The target is catechol 2,3-dioxygenase from Gammaproteobacteria, an enzyme that opens the aromatic ring of catechol. The sequence used here may represent a single domain.

Target sequence: MNSNQMVQAVDHIGFAVSSLEEAIRFWTIGLGFTLERQSEMGGAFIFEVTGTADPKVRTAIVKGPDGSRVELLEYSQGDRHGVTPPTASAIGSAHLALRVQDMHAVLGRIEQAGWKARGTPQPIPAGPRKGTLVVYVTGPDNITLELMQANE

The binder is a nanobody (VHH) of 121 residues.

Starting sequence: EVQLVESGGGVVQPGGSLRLSCAASGFSVSTYVLYWYRQAAGIERELIASIWPSGDIVYVDSVKGRFTISRDNSENTMYLQMNSLRAEDTGLYYCAARLLRKGEPPGPIYWGQGTLVTVSS

Modelled complex:
């Protein structure tokens, strides 16, 4: 097999969050991920890696049932003033898509954690995923997720 | 004044058990999110378990199935039952507490002084 690939794998996706504890709870209790580890770092290391000066960044890795990793980061001096959720069409915006077993149940569950649907679940109208229900949801920290329920 | 005092640490053989206690004063354990952290030599402090006012419990994967967090509201005390201990469980164990209210910035984290657990091989 060809082992000379420049990118070896997607390691994780990272989200800056306002409360690490509430984010961990959402991803674990709310979405069924598991908490792989939590740690903290800061100072010169964070500045050298990110270009952001912050004395303390608390991080966690949560892991989905397929082993995919999400990194959650709470910067001690993170900026939350005046931020509104980006539109789906905003250049440079991103979303994470999650496959779910029961769209209605997941939507009801995450609404209690402050996550709101941007629209209503709709089936993909054509192509190899025709009939898959999809909807975007936005959370308290302006993170966008897409929920996907496969056709039976 | 918020205080957290750990007890129950000690030396134990691999495969053994210990029960840690965290006595709280200055707040009710029923209203705060409560945590156990551990710190091995040369490593950052890591969260190992939390218990929420709702009764929700989170464990880090490395202790899941071996450790049990609980609280006793009448004694204002949190516990950590540690079973099937391994050498890598050696470290200082801290209890911590934080008030998290919906729609508000997180409160400060209050820390205990730590209790040492040594699992000798």
């Amino acid at each position: 097999m060809n082992s000379n690939q420049m990118v070896q794998a997607v390691d994780h996706i990272g989200f800056a969050v306002s409360s690490l504890e509430e984010a961990i709870r959402f991803w674990t209790i709310g979405l069924g991920f598991t908490l792989e580890r939590q740690s903290e770092m800061g100072g010169a290391f964070i500045f050298e890696v990110t270009g952001t000066a912050d004395p303390k960044v608390r991080t966690a890795i949560v892991k989905g049932p397929d082993g995919s990793r999400v990194e959650l980061l709470e910067y001690s001096q993170g900026d939350r003033h005046g931020v509104t959720p980006p539109t789906a069409s905003a250049i440079g915006s991103a979303h994470l898509a999650l496959r779910v077993q029961d769209m209605h149940a997941v939507l009801g569950r995450i609404e209690q954690a402050g996550w709101k649907a941007r629209g209503t679940p709709q089936p993909i109208p054509a192509g190899p995923r025709k009939g898959t229900l999809v909807v975007y949801v936005t959370g308290p920290d302006n993170i966008t997720l897409e929920l996907m329920q496969a056709n039976e | 004044e918020v205080q957290l005092v750990e007890s129950g640490g000690g030396v134990v053989q691999p495969g053994g058990s210990l029960r840690l206690s965290c006595a709280a004063s200055g707040f009710s354990v029923s209203t705060y999110v409560l945590y156990w952290y551990r710190q091995a030599a040369g490593i950052e402090r890591e969260l190992i378990a939390s218990i929420w006012p709702s009764g929700d419990i989170v464990y880090v994967d490395s202790v899941k199935g071996r450790f049990t967090i609980s609280r006793d509201n009448s004694e204002n005390t949190m516990y950590l039952q540690m079973n099937s201990l391994r050498a890598e469980d050696t470290g200082l164990y801290y209890c911590a507490a934080r008030l998290l209210r919906k729609g508000e910035p997180p409160g400060p984290i209050y820390w205990g002084q730590g209790t040492l657990v040594t699992v000798s091989s």

Residues are numbered sequentially along each chain, without an antibody numbering scheme. The site on the target spans a helix, bearing Glu21, Glu22, Ile24, Arg25 and Ile29, and neighbouring strands, bearing Thr34, Leu35, Gln38, Arg58 and Glu74. The starting binder meets the helix with its three complementarity-determining regions (CDRs) and the strands mainly with its framework.

All structures and binding outcomes described here are computed, and none is measured. Each round makes one substitution in the incumbent, the best design so far, and compares the two.

## Round 1: V58I

Introducing V58I into CDR2 raises the binder's predicted affinity. Valine rests against the target's Ile29 and Leu35. Isoleucine, one carbon larger, keeps both contacts and also reaches Ile24 and Arg25, probably filling this largely hydrophobic patch more completely. Elsewhere, binder Tyr35 and Tyr37 gain hydrogen bonds to target Glu21 and Gln38, respectively. The variant becomes the incumbent.

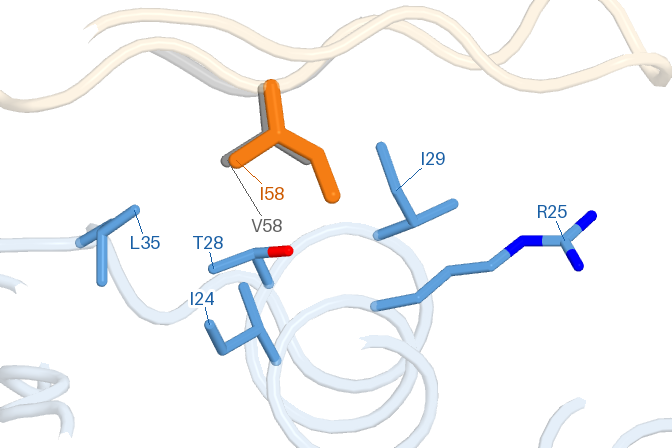
V58I, with the old side chain in gray, the new one in orange, and target Ile24, Arg25, Thr28, Ile29 and Leu35 in blue. Here and below, any dashes link polar atoms that lie close in one sampled model; the text counts only contacts that most of the models share.

## Round 2: D56S

When D56S is applied to CDR2, binding is expected to weaken greatly. Aspartate forms a salt bridge with target Arg25 and lies against Ile29. Serine is shorter and uncharged, and the variant cannot be placed reliably on the target, plausibly because the bridge is gone. Asp56 stays.

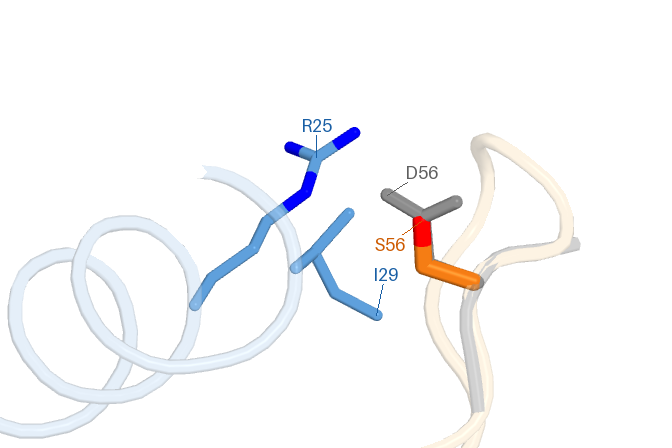
D56S, laid onto the incumbent's pose, near target Arg25 and Ile29.

## Round 3: D56N

After D56N, the binder is predicted to bind far more loosely. Asparagine nearly matches aspartate in size and can still form hydrogen bonds, yet no dependable binding geometry emerges. This close comparison suggests that the negative charge facing target Arg25 is what matters. The substitution is discarded.

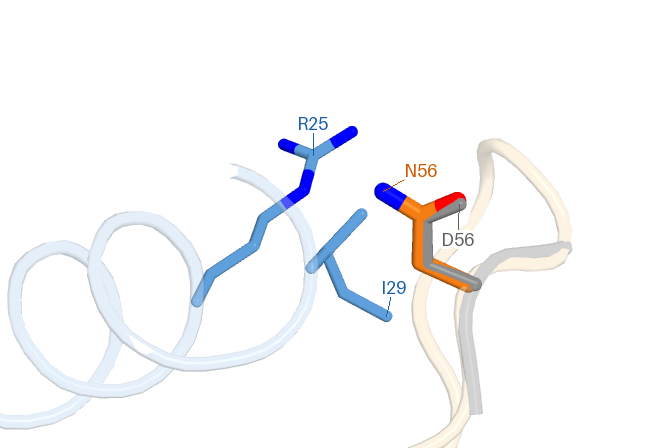
D56N, superposed on the incumbent's pose, with target Arg25 and Ile29.

## Round 4: R98N

With R98N in CDR3, the modelled interface is worse than the incumbent's. Arginine forms a salt bridge with target Glu21, despite lying near the positive Arg58, whereas the shorter asparagine makes no lasting contact. Binder Tyr35 and Tyr37 also lose their hydrogen bonds, and Leu100 parts from target Glu21. Reaching the target from position 98 may therefore steady other contacts. Arg98 is retained.

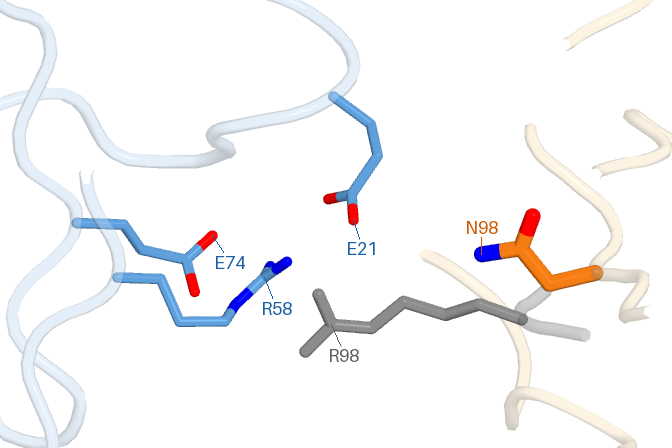
R98N beside target Glu21, Arg58 and Glu74.

## Round 5: Y35R

Introducing Y35R into CDR1 lowers computed affinity. Tyrosine touches target Glu21 and hydrogen-bonds to it. Arginine forms a salt bridge there and a hydrogen bond to Gln38, while binder Arg98 and Pro106 gain contacts with target Glu74 and Ser19. However, the new positive charge sits close to target Arg58, and repulsion may outweigh these gains. Tyr35 stays.

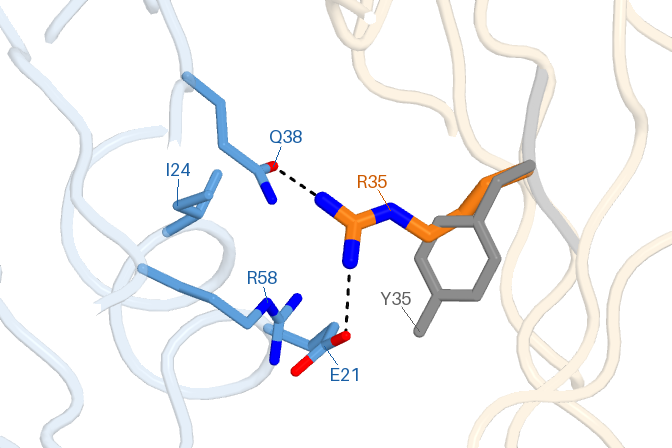
Y35R among target Glu21, Ile24, Gln38 and Arg58.

## Round 6: L100V

When L100V is applied to CDR3, predicted binding is essentially unchanged. Leucine lies against target Glu21, and valine touches both Glu21 and Glu22. Binder Arg98 adds a salt bridge to target Glu74, and Pro106 meets target Ser19, without evident benefit. Either aliphatic side chain seems adequate, and the incumbent keeps Leu100.

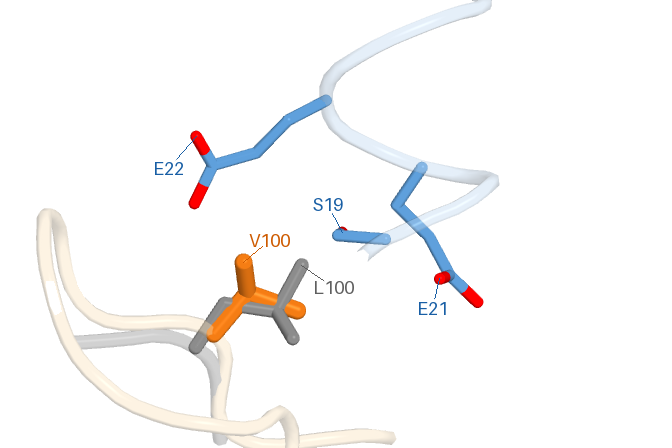
L100V near target Ser19, Glu21 and Glu22.

## Round 7: D56F

After D56F, the binder is expected to hold the target much more loosely. Phenylalanine could in principle pack against target Ile29, but it cannot reproduce aspartate's salt bridge to Arg25, and no convincing complex is found. Its bulk may compound the loss of charge. Asp56 remains.

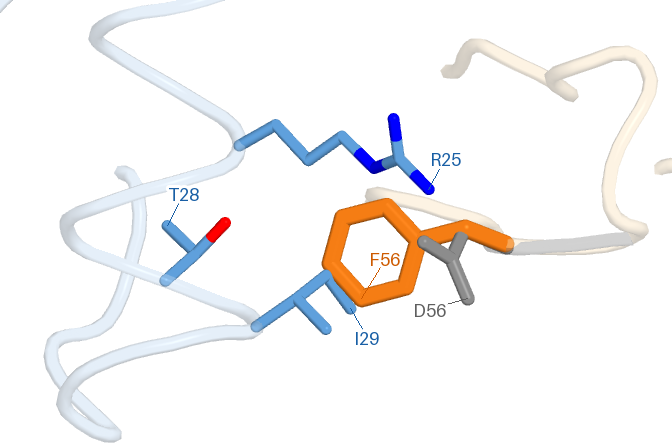
D56F, laid onto the incumbent's pose, with target Arg25, Thr28 and Ile29.

## Round 8: W52Y

With W52Y in CDR2, the predicted interface is better than the incumbent's. Tryptophan covers target Glu21, Glu22 and Arg25. The smaller tyrosine gives up Glu22 but adds a hydrogen bond to the backbone of Glu21, which may anchor the ring against the helix.

Elsewhere, binder Arg98 gains a salt bridge to target Glu74, and Leu100 and Ile109 settle against target Glu22 and Arg58, although binder Asp61 loses its hydrogen bond to target Thr34. W52Y is carried forward with V58I.

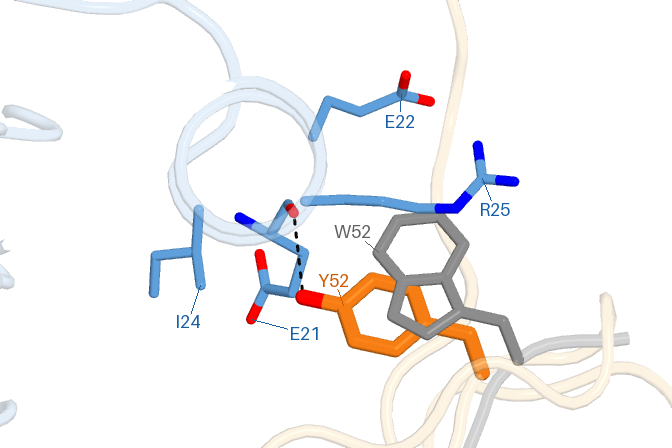
W52Y against target Glu21, Glu22, Ile24 and Arg25.

## Round 9: I58L

Introducing I58L sharply lowers predicted affinity. Isoleucine fits among target Ile24, Arg25, Ile29 and Leu35, but with leucine the binder's placement becomes uncertain. The two residues are isomers, so shape is the likely cause: isoleucine, like valine, branches at the beta carbon, and leucine one carbon farther out. Ile58 is kept.

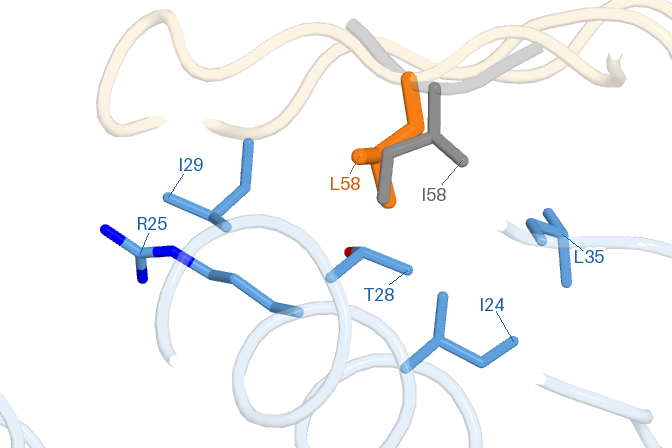
I58L among target Ile24, Arg25, Thr28, Ile29 and Leu35.

## Round 10: P106H

When P106H is applied to CDR3, binding is expected to stay about the same. Proline only grazes target Ser18 and Glu74. Histidine touches Ser19 and hydrogen-bonds to it, and binder Asp61 regains its bond to target Thr34. Such polar bonds may do little more than replace bonds to water. Pro106 stays.

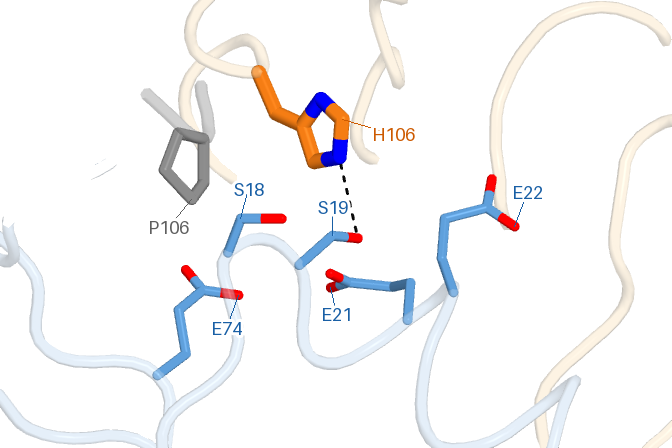
P106H near target Ser18, Ser19, Glu21, Glu22 and Glu74.

## Round 11: Y52R

After Y52R, modelled binding is far looser. Tyrosine lies across target Glu21 and Arg25 and bonds to the helix backbone, whereas the arginine variant has no well-defined placement. Loss of the aromatic ring and repulsion from target Arg25 are both plausible causes. Tyr52 is retained.

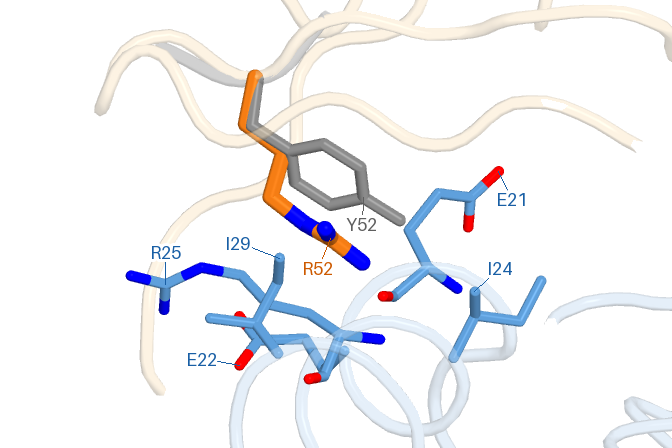
Y52R, superposed on the incumbent's pose, with target Glu21, Glu22, Ile24, Arg25 and Ile29.

## Round 12: I58M

With I58M, the computed interface is far worse than the incumbent's. Isoleucine's packing between the target helix and Leu35 gives way to an uncertain arrangement. Methionine is hydrophobic but flexible and, like leucine, lacks a beta branch, which strengthens the inference that this patch selects for shape. Ile58 remains.

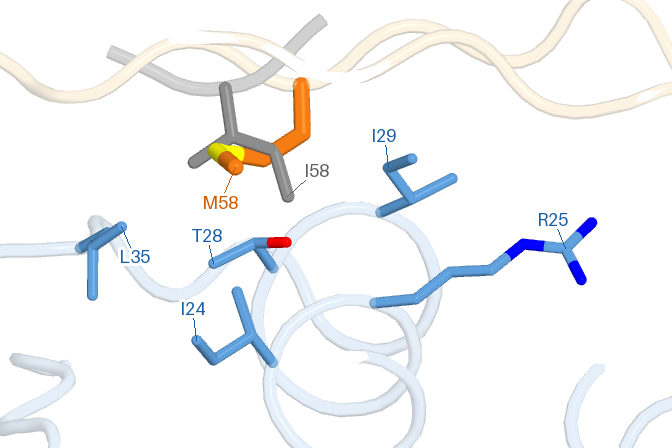
I58M beside target Ile24, Arg25, Thr28, Ile29 and Leu35.

## Round 13: R98H

Introducing R98H leaves predicted affinity roughly where it was. Arginine's salt bridges to target Glu21 and Glu74 disappear, but so does the like charge near Arg58, and these effects may cancel. Unlike asparagine, histidine still touches Glu21. Binder Leu100 and Ile109 lose their packing, while Asp61 and Pro106 gain contacts with target Thr34 and Ser76. The incumbent keeps Arg98.

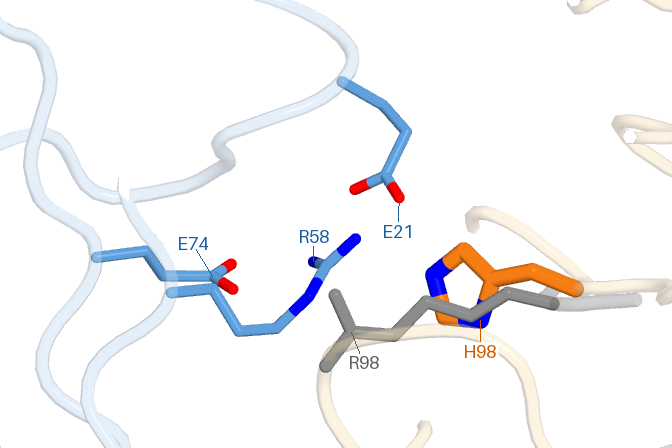
R98H near target Glu21, Arg58 and Glu74.

## Round 14: D56L

When D56L is applied, binding is predicted to weaken severely. Leucine branches as aspartate does but offers no charge to target Arg25, and the variant finds no reliable docking position. Small, polar, aromatic and aliphatic replacements have now fared alike, pointing to a need for the carboxylate. Asp56 is kept.

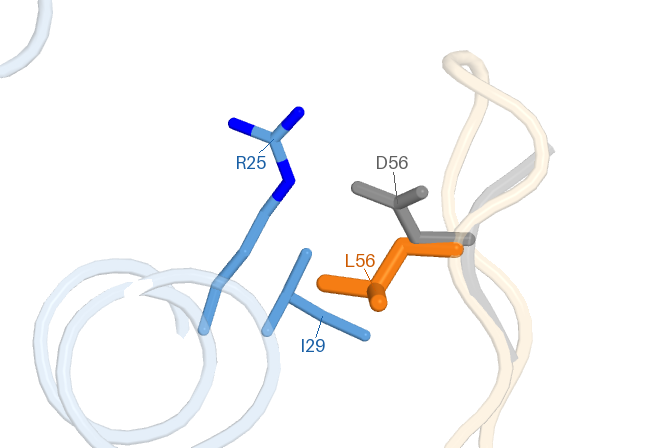
D56L, laid onto the incumbent's pose, beside target Arg25 and Ile29.

## Round 15: L100R

After L100R, the binder is expected to bind much more weakly. Leucine rests on target Glu21 and Glu22. Arginine forms a salt bridge with Glu22 but approaches the target's Arg25, and this repulsion may shift the binder. Binder Tyr35 and Tyr37 lose their hydrogen bonds, and Tyr52 no longer packs against target Glu21. New contacts from binder Glu44 and Asp61 to target Glu40 and Glu36 do not compensate. Leu100 stays.

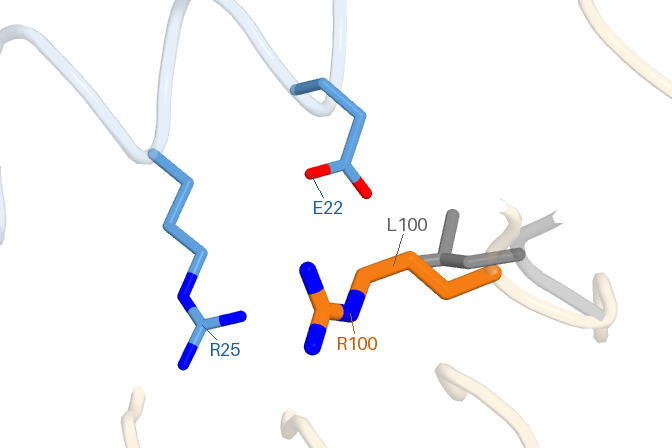
L100R, with the incumbent laid onto the new pose, near target Glu22 and Arg25.

## Round 16: S54D

With S54D in CDR2, the modelled interface improves on the incumbent's. Serine by now only brushes target Arg25. Aspartate forms a salt bridge with it, joining binder Asp56, and the broad guanidinium group of arginine is well suited to two such partners. Binder Asp61 also recovers its hydrogen bond to target Thr34. S54D is carried forward.

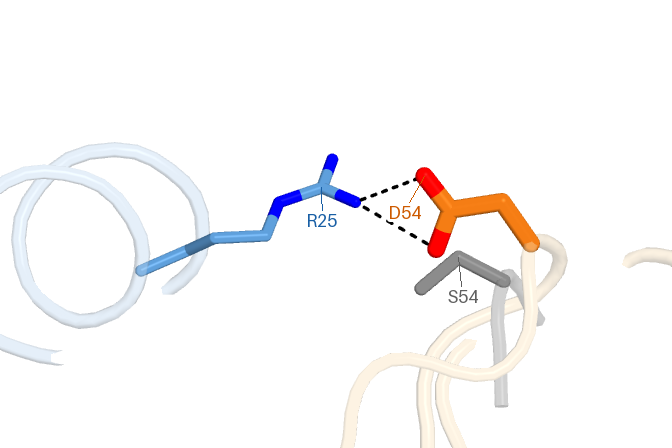
S54D beside target Arg25.

## Round 17: L100Y

Introducing L100Y lowers predicted affinity. In this incumbent, leucine touches target Glu22. Tyrosine touches both Glu21 and Glu22, and binder Lys102 gains a hydrogen bond to the backbone of target Gln112. These contacts do not explain the decline, though the ring may be too bulky. Leu100 is retained.

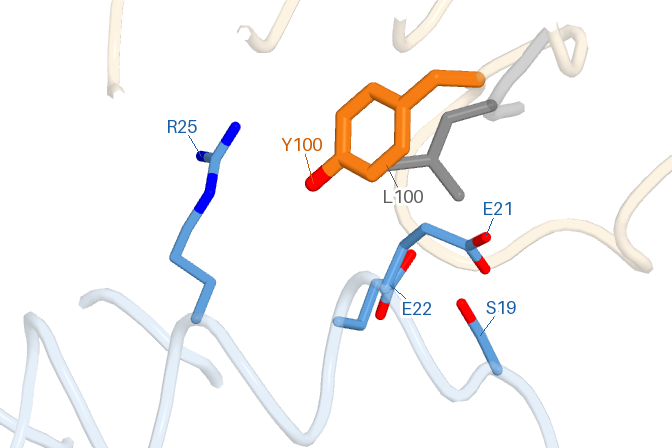
L100Y near target Ser19, Glu21, Glu22 and Arg25.

## Round 18: D54L

When D54L is applied, binding is expected to weaken. The salt bridge to target Arg25 is lost, and leucine finds no stable contact in its place. Binder Ile58 also parts from target Arg25, and Asp61 loses its bond to target Thr34. This supports charge as the useful property at position 54, and Asp54 stays.

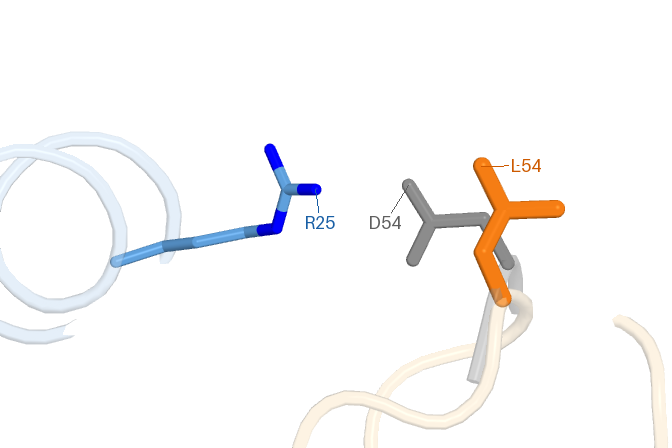
D54L next to target Arg25.

## The resulting design

The best design combines V58I, W52Y and S54D, all in CDR2. It is predicted to bind far better than the starting nanobody, and its interface is modelled with confidence.

Final sequence: EVQLVESGGGVVQPGGSLRLSCAASGFSVSTYVLYWYRQAAGIERELIASIYPDGDIIYVDSVKGRFTISRDNSENTMYLQMNSLRAEDTGLYYCAARLLRKGEPPGPIYWGQGTLVTVSS

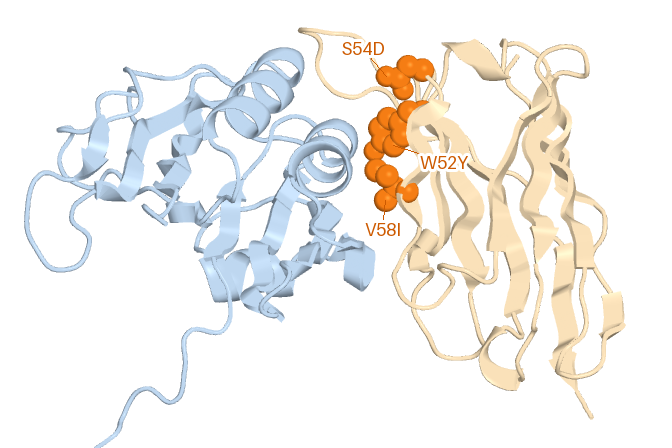
The whole final complex, with the target in pale blue, the binder in pale orange, and side chains that differ from the start as orange spheres.

The predictions favor a binder whose CDR2 is organized around target Arg25. Aspartates at binder positions 54 and 56 pair with that charge, and position 56 tolerates none of the neutral replacements tried. Position 52 prefers an aromatic ring, especially tyrosine, which also bonds to the helix backbone. Position 58 prefers a beta-branched hydrophobic residue, with isoleucine best fitting target Ile24, Ile29 and Leu35.

Around this core, binder Tyr35 bonds to target Glu21, and position 98 does best with a side chain that reaches the same residue, either arginine or histidine. Position 100 suits leucine or valine, while position 106 accepts proline or histidine. Framework residues Tyr37, Leu47, Val60 and Asp61 meet the target's strands, though their preferences are untested.

The predictions disfavor leucine or methionine at binder position 58, asparagine at 98, tyrosine at 100, and arginine at 35, 52 or 100. The target's Glu21 and Glu22 lie near its own Arg25 and Arg58, so a positive charge added to pair with a glutamate risks meeting an arginine as well.